User: The target is a flavodoxin family protein from Staphylococcus.

Target sequence: MKKGILINASKDDNGTTSSLGQALFSQLNYTEISLKNYHIAQIGQQDNTDELEEVMKQLVDADIIAFGTPIYWSDMTGYLKTFIDRLNELMGLNLESDENPLYEKVSYLIVQGTAPEDAIPGIENVIKHISRRFFMSYCGTITNHQTASNENNKLRDKFYS

Starting minibinder: VENEGDSIPERLRKLRLLRQRLREYARRNRIAPNSPEYDEAADRMFDLFDRGVPAEEILAAFR

Folding the sequences together gives this model.
Amino acid sequence: MKKGILINASKDDNGTTSSLGQALFSQLNYTEISLKNYHIAQIGQQDNTDELEEVMKQLVDADIIAFGTPIYWSDMTGYLKTFIDRLNELMGLNLESDENPLYEKVSYLIVQGTAPEDAIPGIENVIKHISRRFFMSYCGTITNHQTASNENNKLRDKFYS
Amino acid sequence: VENEGDSIPERLRKLRLLRQRLREYARRNRIAPNSPEYDEAADRMFDLFDRGVPAEEILAAFR
């Protein structure tokens, strides 16, 4: 059985980011990780209370990762950017193998917000780039419930089945 | 547009083919796997794929 994970990088556990994730994974097996609930330090500020490993362990069993963020100042949240920056710690692994916890997973971007509309391409570029480097398959950006429903149909057809 | 009809498994299959071709291309051109030149070639290849260029055209461009 396939499994999905929503990485919710908003401050609101019950906001639009979560709602779009629920639509994407409607009636499918998934869990939600709210990054605000994990202590993930910026690069160079880690200590023995850091919880990046706890999040990464949950990703190992996922087949689909949706990265969800509102637009703050034309970009993703600091929660998401910090998480992404910390992936730099994985660059010593054989990324084209199961050593890489992200290997061959499907990725989506969920972007909450309507403005500025030119922010979306910049956020997309980041998600596309990490997807390529970690051997994930970037399958799209979701900005509304219609797009989420369309992608849910694709997941139900031939991927989860 | 070109990949609009692809199922997710088919998209994954195409990505595996492109990654294999990238390795072959880099080997033929003596591009080291961890080099900036390798990263640049990978970015070109996968940008075309993300824009919907058919996989067979990309494979031909990276012969």

Expert: Every structure and outcome here is computed, not measured, with designs judged at their predicted interface.

User: What does swapping the binder's Ile8 to Tyr do?

Expert: The design ranks lower. Ile8, in the first helix, nestles against the target's Cys139, Lys154, Leu155 and Phe159. With Tyr, the model cannot place the binder reliably, perhaps because this largely greasy site fits isoleucine's shape better than a hydroxyl-tipped ring.

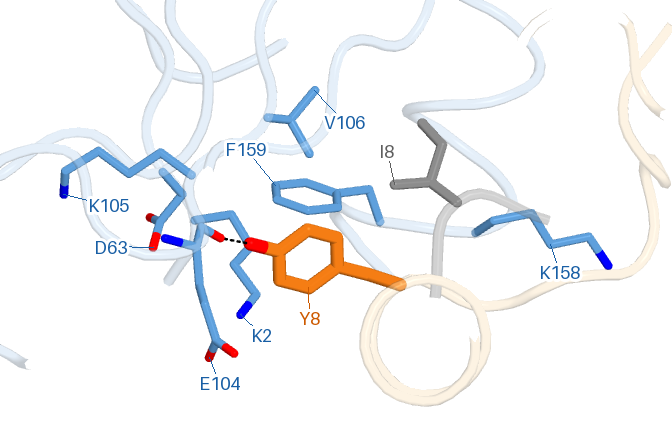
Ile8 to Tyr near the target's Val106, Lys158 and Phe159, with the old side chain gray, the new one orange and target residues blue. Dashes in these pictures mark polar contacts in a single prediction; only those that persist from model to model count as bonds in the text.

User: What about Pro9 to Glu, Asp39 to Gln and Asp43 to Leu?

Expert: Predicted affinity falls. Pro9 rests against the target's Lys158, while in the second helix Asp39 grazes the target's Arg133 and Asp43 forms a salt bridge with its Arg132. Removing acids beside arginines could be costly, but the variant's placement is uncertain and no swap can be singled out.

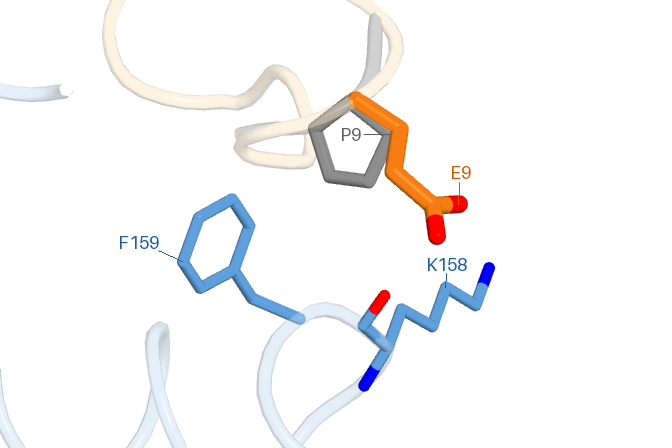
Pro9 to Glu, overlaid on the earlier pose, with the target's Lys158 and Phe159.

User: And Asp43 to Asn with Asp50 to Glu?

Expert: The ranking is about level, so the starting sequence remains the working design. Neutral Asn43 gives up the salt bridge to the target's Arg132, but the binder's Glu50 and Asp47 now pair with that arginine, which may compensate. Position 50 still touches the target's Lys128, while Ile8 loses contact with its Cys139.

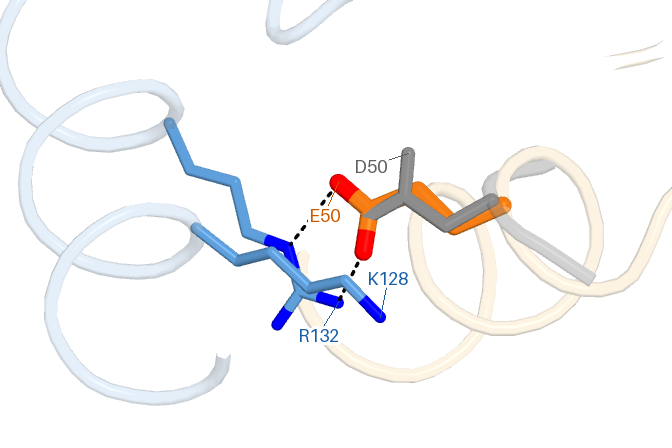
Asp50 to Glu, with the target's Lys128 and Arg132.

User: How do Arg23 to Ser and Asp39 to Ser fare?

Expert: They are predicted to weaken binding, and no dependable pose emerges. Serine is too short and lacks the charge to reproduce Arg23's salt bridge with the target's Glu96. That may matter more than Asp39's faint touch on the target's Arg133, though this step cannot separate them.

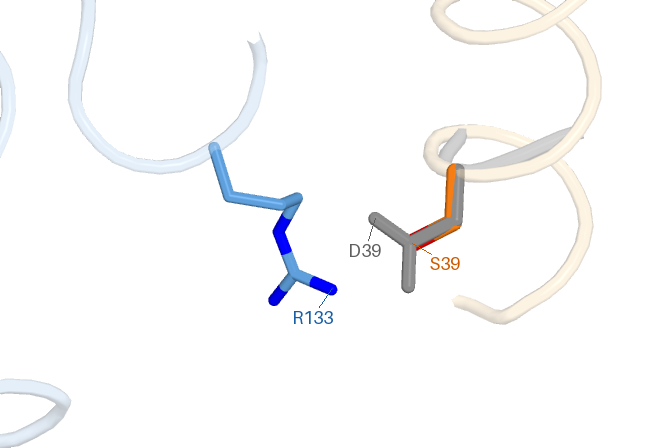
Asp39 to Ser, overlaid on the earlier pose, with the target's Arg133.

User: What happens with Leu15 to Tyr and Asp43 to Arg?

Expert: The score is much the same, and neither swap is kept. The binder docks differently, however. Leu15 lies against the target's Ser137, whereas Tyr15 meets its Lys57, Val60 and Asp61, hydrogen bonding to the last. Arg43 has no lasting partner, and its positive charge would be a poor match for the target's Arg132. Similar scores can hide different interfaces.

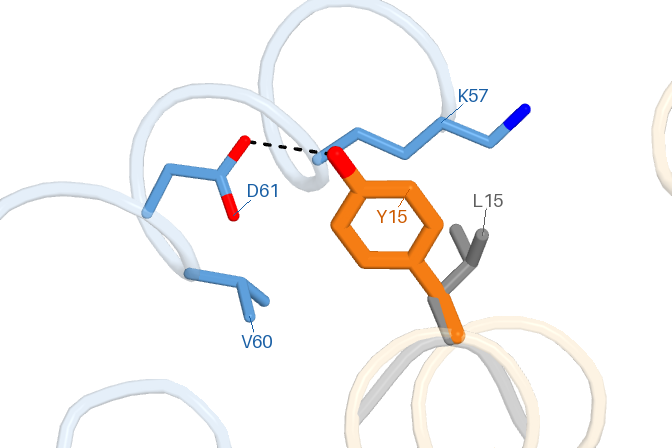
Leu15 to Tyr, with the old binder overlaid on the new pose, beside the target's Lys57, Val60 and Asp61.

User: Suppose the step is Arg11 to Ala, Leu12 to Met and Arg19 to Lys?

Expert: That design is inferior by the score, with no clear docking position. In the working design, Leu12 touches the target's Val106 and Ser137. Arg11 and Arg19 hydrogen bond to the target backbone at Tyr138 and Met136, and lean on its Cys139 and Phe135, respectively. Alanine has no side-chain donor and lysine lacks arginine's broad bonding tip, so either could contribute, as could the more flexible methionine.

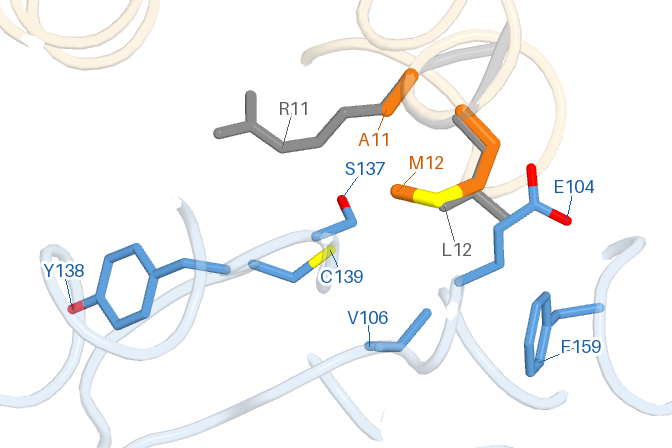
Leu12 to Met and Arg11 to Ala, overlaid on the earlier pose, near the target's Val106, Ser137, Tyr138 and Cys139.

User: And Arg19 to Glu alone?

Expert: By the model, it is less likely to bind, and its position is unresolved. Glutamate cannot donate a hydrogen bond to the backbone of the target's Met136, and it offers less length to lay along Phe135. This isolated swap suggests that arginine's reach and bonding matter here.

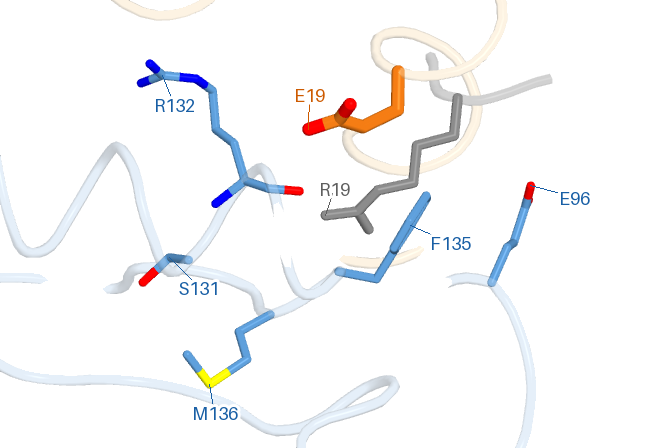
Arg19 to Glu, near the target's Glu96, Phe135 and Met136.

User: What about Arg23 to Tyr with Asp43 to Gln?

Expert: The pair ranks lower and gives no trustworthy pose. Both replacements are neutral, so neither can preserve the salt bridges to the target's Glu96 and Arg132. The lost charge pairing is a plausible cause, but each swap's share is unknown.

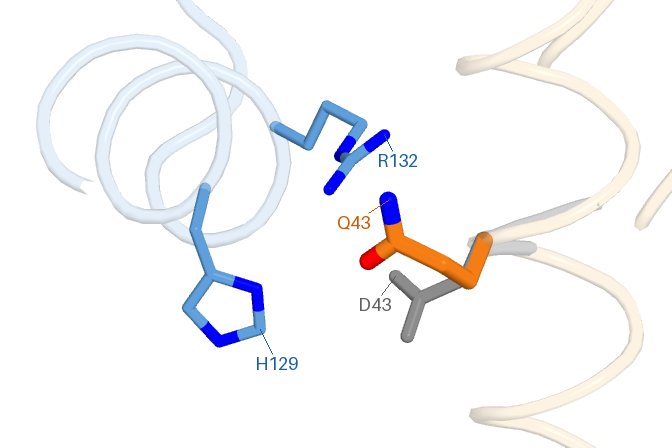
Asp43 to Gln, overlaid on the earlier pose, with the target's His129 and Arg132.

User: How about Ile8 to Leu, Asp39 to Leu and Asp47 to Gln?

Expert: Predicted affinity drops, and the docking becomes uncertain. Leucine branches differently from Ile8 and may fit less well beside the target's Phe159. Asp39 only brushes the target and Asp47 has no consistent partner, but replacing them removes negative charge near the target's arginines, so that could also be responsible.

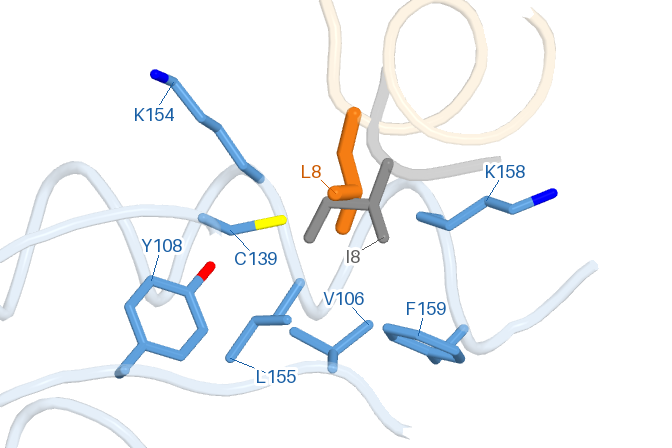
Ile8 to Leu, among the target's Cys139, Lys154, Leu155 and Phe159.

User: What do Glu4 to Ala, Ala42 to Gln and Arg51 to Glu do?

Expert: The design ranks far higher and becomes the working design. Ala42 has no stable contact, but the longer Gln42 lies along the target's Arg132 and hydrogen bonds to both that residue's backbone and Arg133. In the binder's opening loop, Ala4 makes a backbone hydrogen bond to the target's Lys154, which Glu4 only skims. Position 51 stays out of steady contact.

Elsewhere, Asp43 gains a salt bridge to the target's Arg133, Asp39 settles against that arginine, and Arg23 rests against the target's Glu96. Gln42 looks important, though this step does not isolate it.

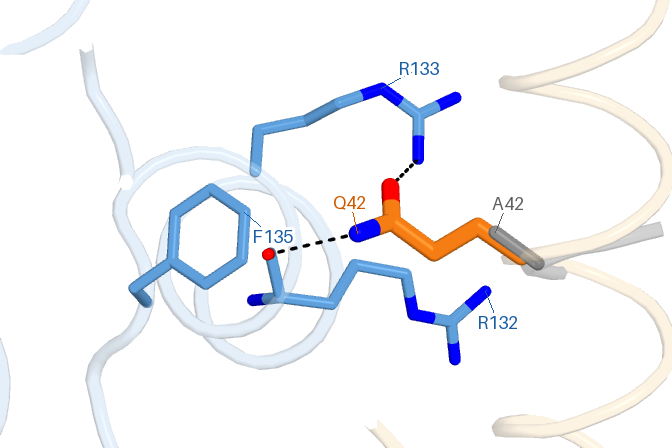
Ala42 to Gln, with the target's Arg132, Arg133 and Phe135.

User: From there, what about Arg11 to Glu, Leu12 to Gln and Gln42 to Tyr?

Expert: Predicted affinity falls sharply, with no reliable placement. Glu11 cannot donate Arg11's hydrogen bond to the target's Tyr138 backbone, Gln12 is a polar substitute for the leucine against its Val106, and Tyr42 lacks the amide that engages its arginines. Any of these could contribute.

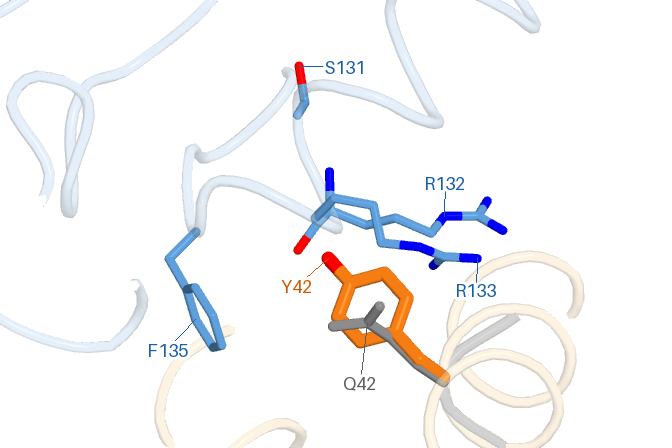
Gln42 to Tyr, overlaid on the earlier pose, near the target's Arg132 and Arg133.

User: And Ile8 to Arg?

Expert: It ranks far lower, and the model finds no convincing pose. A long, charged side chain replaces the compact one beside the target's Leu155 and Phe159, with the target's positive Lys154 nearby. Like the tyrosine result, this suggests a site suited to a modest, nonpolar residue.

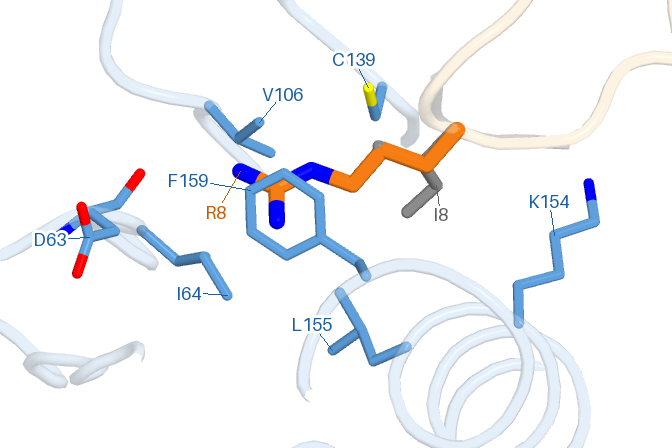
Ile8 to Arg, overlaid on the earlier pose, near the target's Cys139, Lys154, Leu155 and Phe159.

User: What about Ile8 to Val, Arg19 to Thr and Asp50 to Asn?

Expert: The result is far inferior by the score, and its pose is in doubt. Valine may underfill Ile8's site, and threonine probably cannot reach the target's Met136 backbone. Asn50 cannot keep the salt bridge that Asp50 makes with the target's Arg132 in the working design. The effects cannot be untangled.

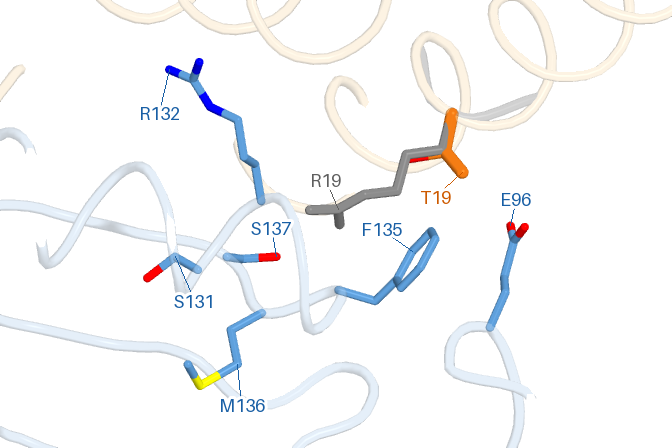
Arg19 to Thr, overlaid on the earlier pose, near the target's Phe135, Met136 and Ser137.

User: What does Gln42 to Asn do?

Expert: It is predicted to weaken binding greatly. Asparagine keeps the amide but is one carbon shorter, and it only grazes the target's Arg132 and Arg133, losing Gln42's hydrogen bonds. The position appears to need that amide at glutamine's reach.

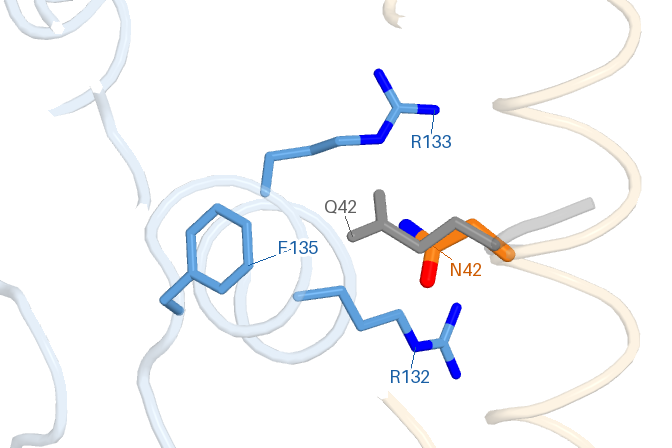
Gln42 to Asn, with the target's Arg132, Arg133 and Phe135.

User: And Asn34 to Leu with Asp39 to Tyr?

Expert: Predicted affinity rises, and both swaps enter the working design. Tyr39 gives up Asp39's salt bridge with the target's Arg133 but stays against it, and an aromatic ring can suit arginine's flat, charged end. Asp43 gains contact with the target's His129, while Arg23 loses some close contact with its Glu96. Position 34, in a loop, has no regular target partner before or after, so Tyr39 is the likelier contributor, though it is not tested alone.

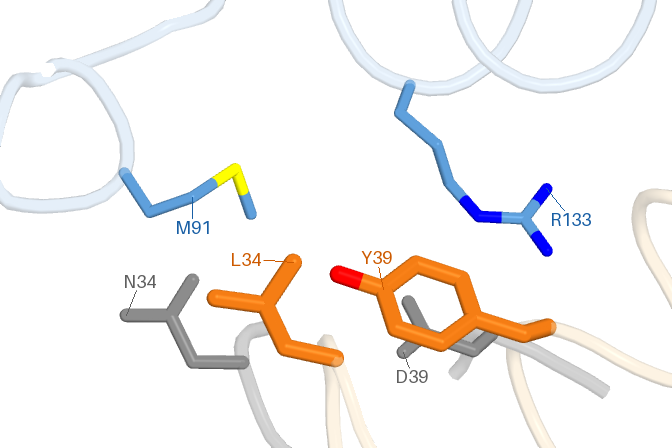
Asp39 to Tyr and Asn34 to Leu, with the target's Met91 and Arg133.

User: What about Leu15 to Ile?

Expert: This ranks higher and is carried forward. Both side chains sit against the target's Ser137, so the contacts do not explain the gain. Isoleucine's branching may simply fit a little better.

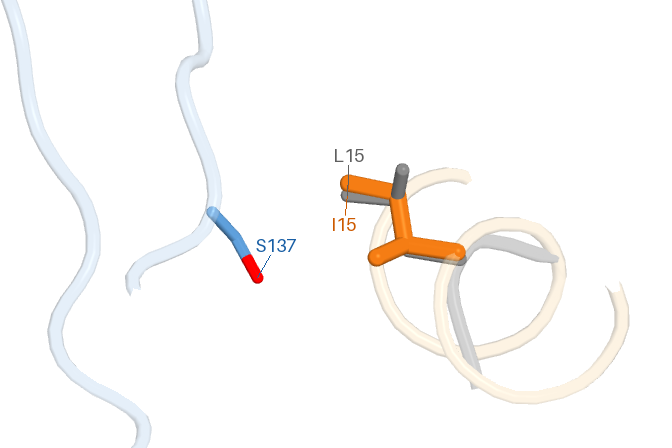
Leu15 to Ile, with the target's Ser137.

User: Which design is best overall, and what does this target want?

Expert: The best carries Glu4 to Ala, Leu15 to Ile, Asn34 to Leu, Asp39 to Tyr, Ala42 to Gln and Arg51 to Glu. It ranks far above the start, with a confidently predicted interface.

Final sequence: VENAGDSIPERLRKIRLLRQRLREYARRNRIAPLSPEYYEAQDRMFDLFDEGVPAEEILAAFR

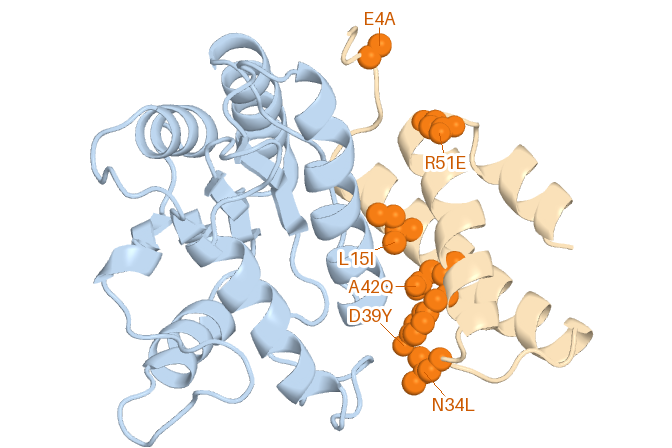
The final complex, with the target pale blue, the binder pale orange and side chains that differ from the start as orange spheres.

On the binder's first helix, the predictions favor compact, nonpolar side chains: Ile8 by the target's Cys139 and Phe159, Leu12 by its Val106 and Ile15 by its Ser137. They also favor keeping Arg11 and Arg19 to bond with the target's loop backbone, and Arg23 to pair with its Glu96, although Leu12, Arg11 and Arg23 are only ever swapped alongside others.

On the second helix, they favor surrounding the target's Arg132 and Arg133 with Gln42's amide, the rings of Tyr39 and Phe46, and acids at 43, 47 and 50. The clearest things to avoid are tyrosine or arginine at 8, an acid at 19 and a shorter amide at 42.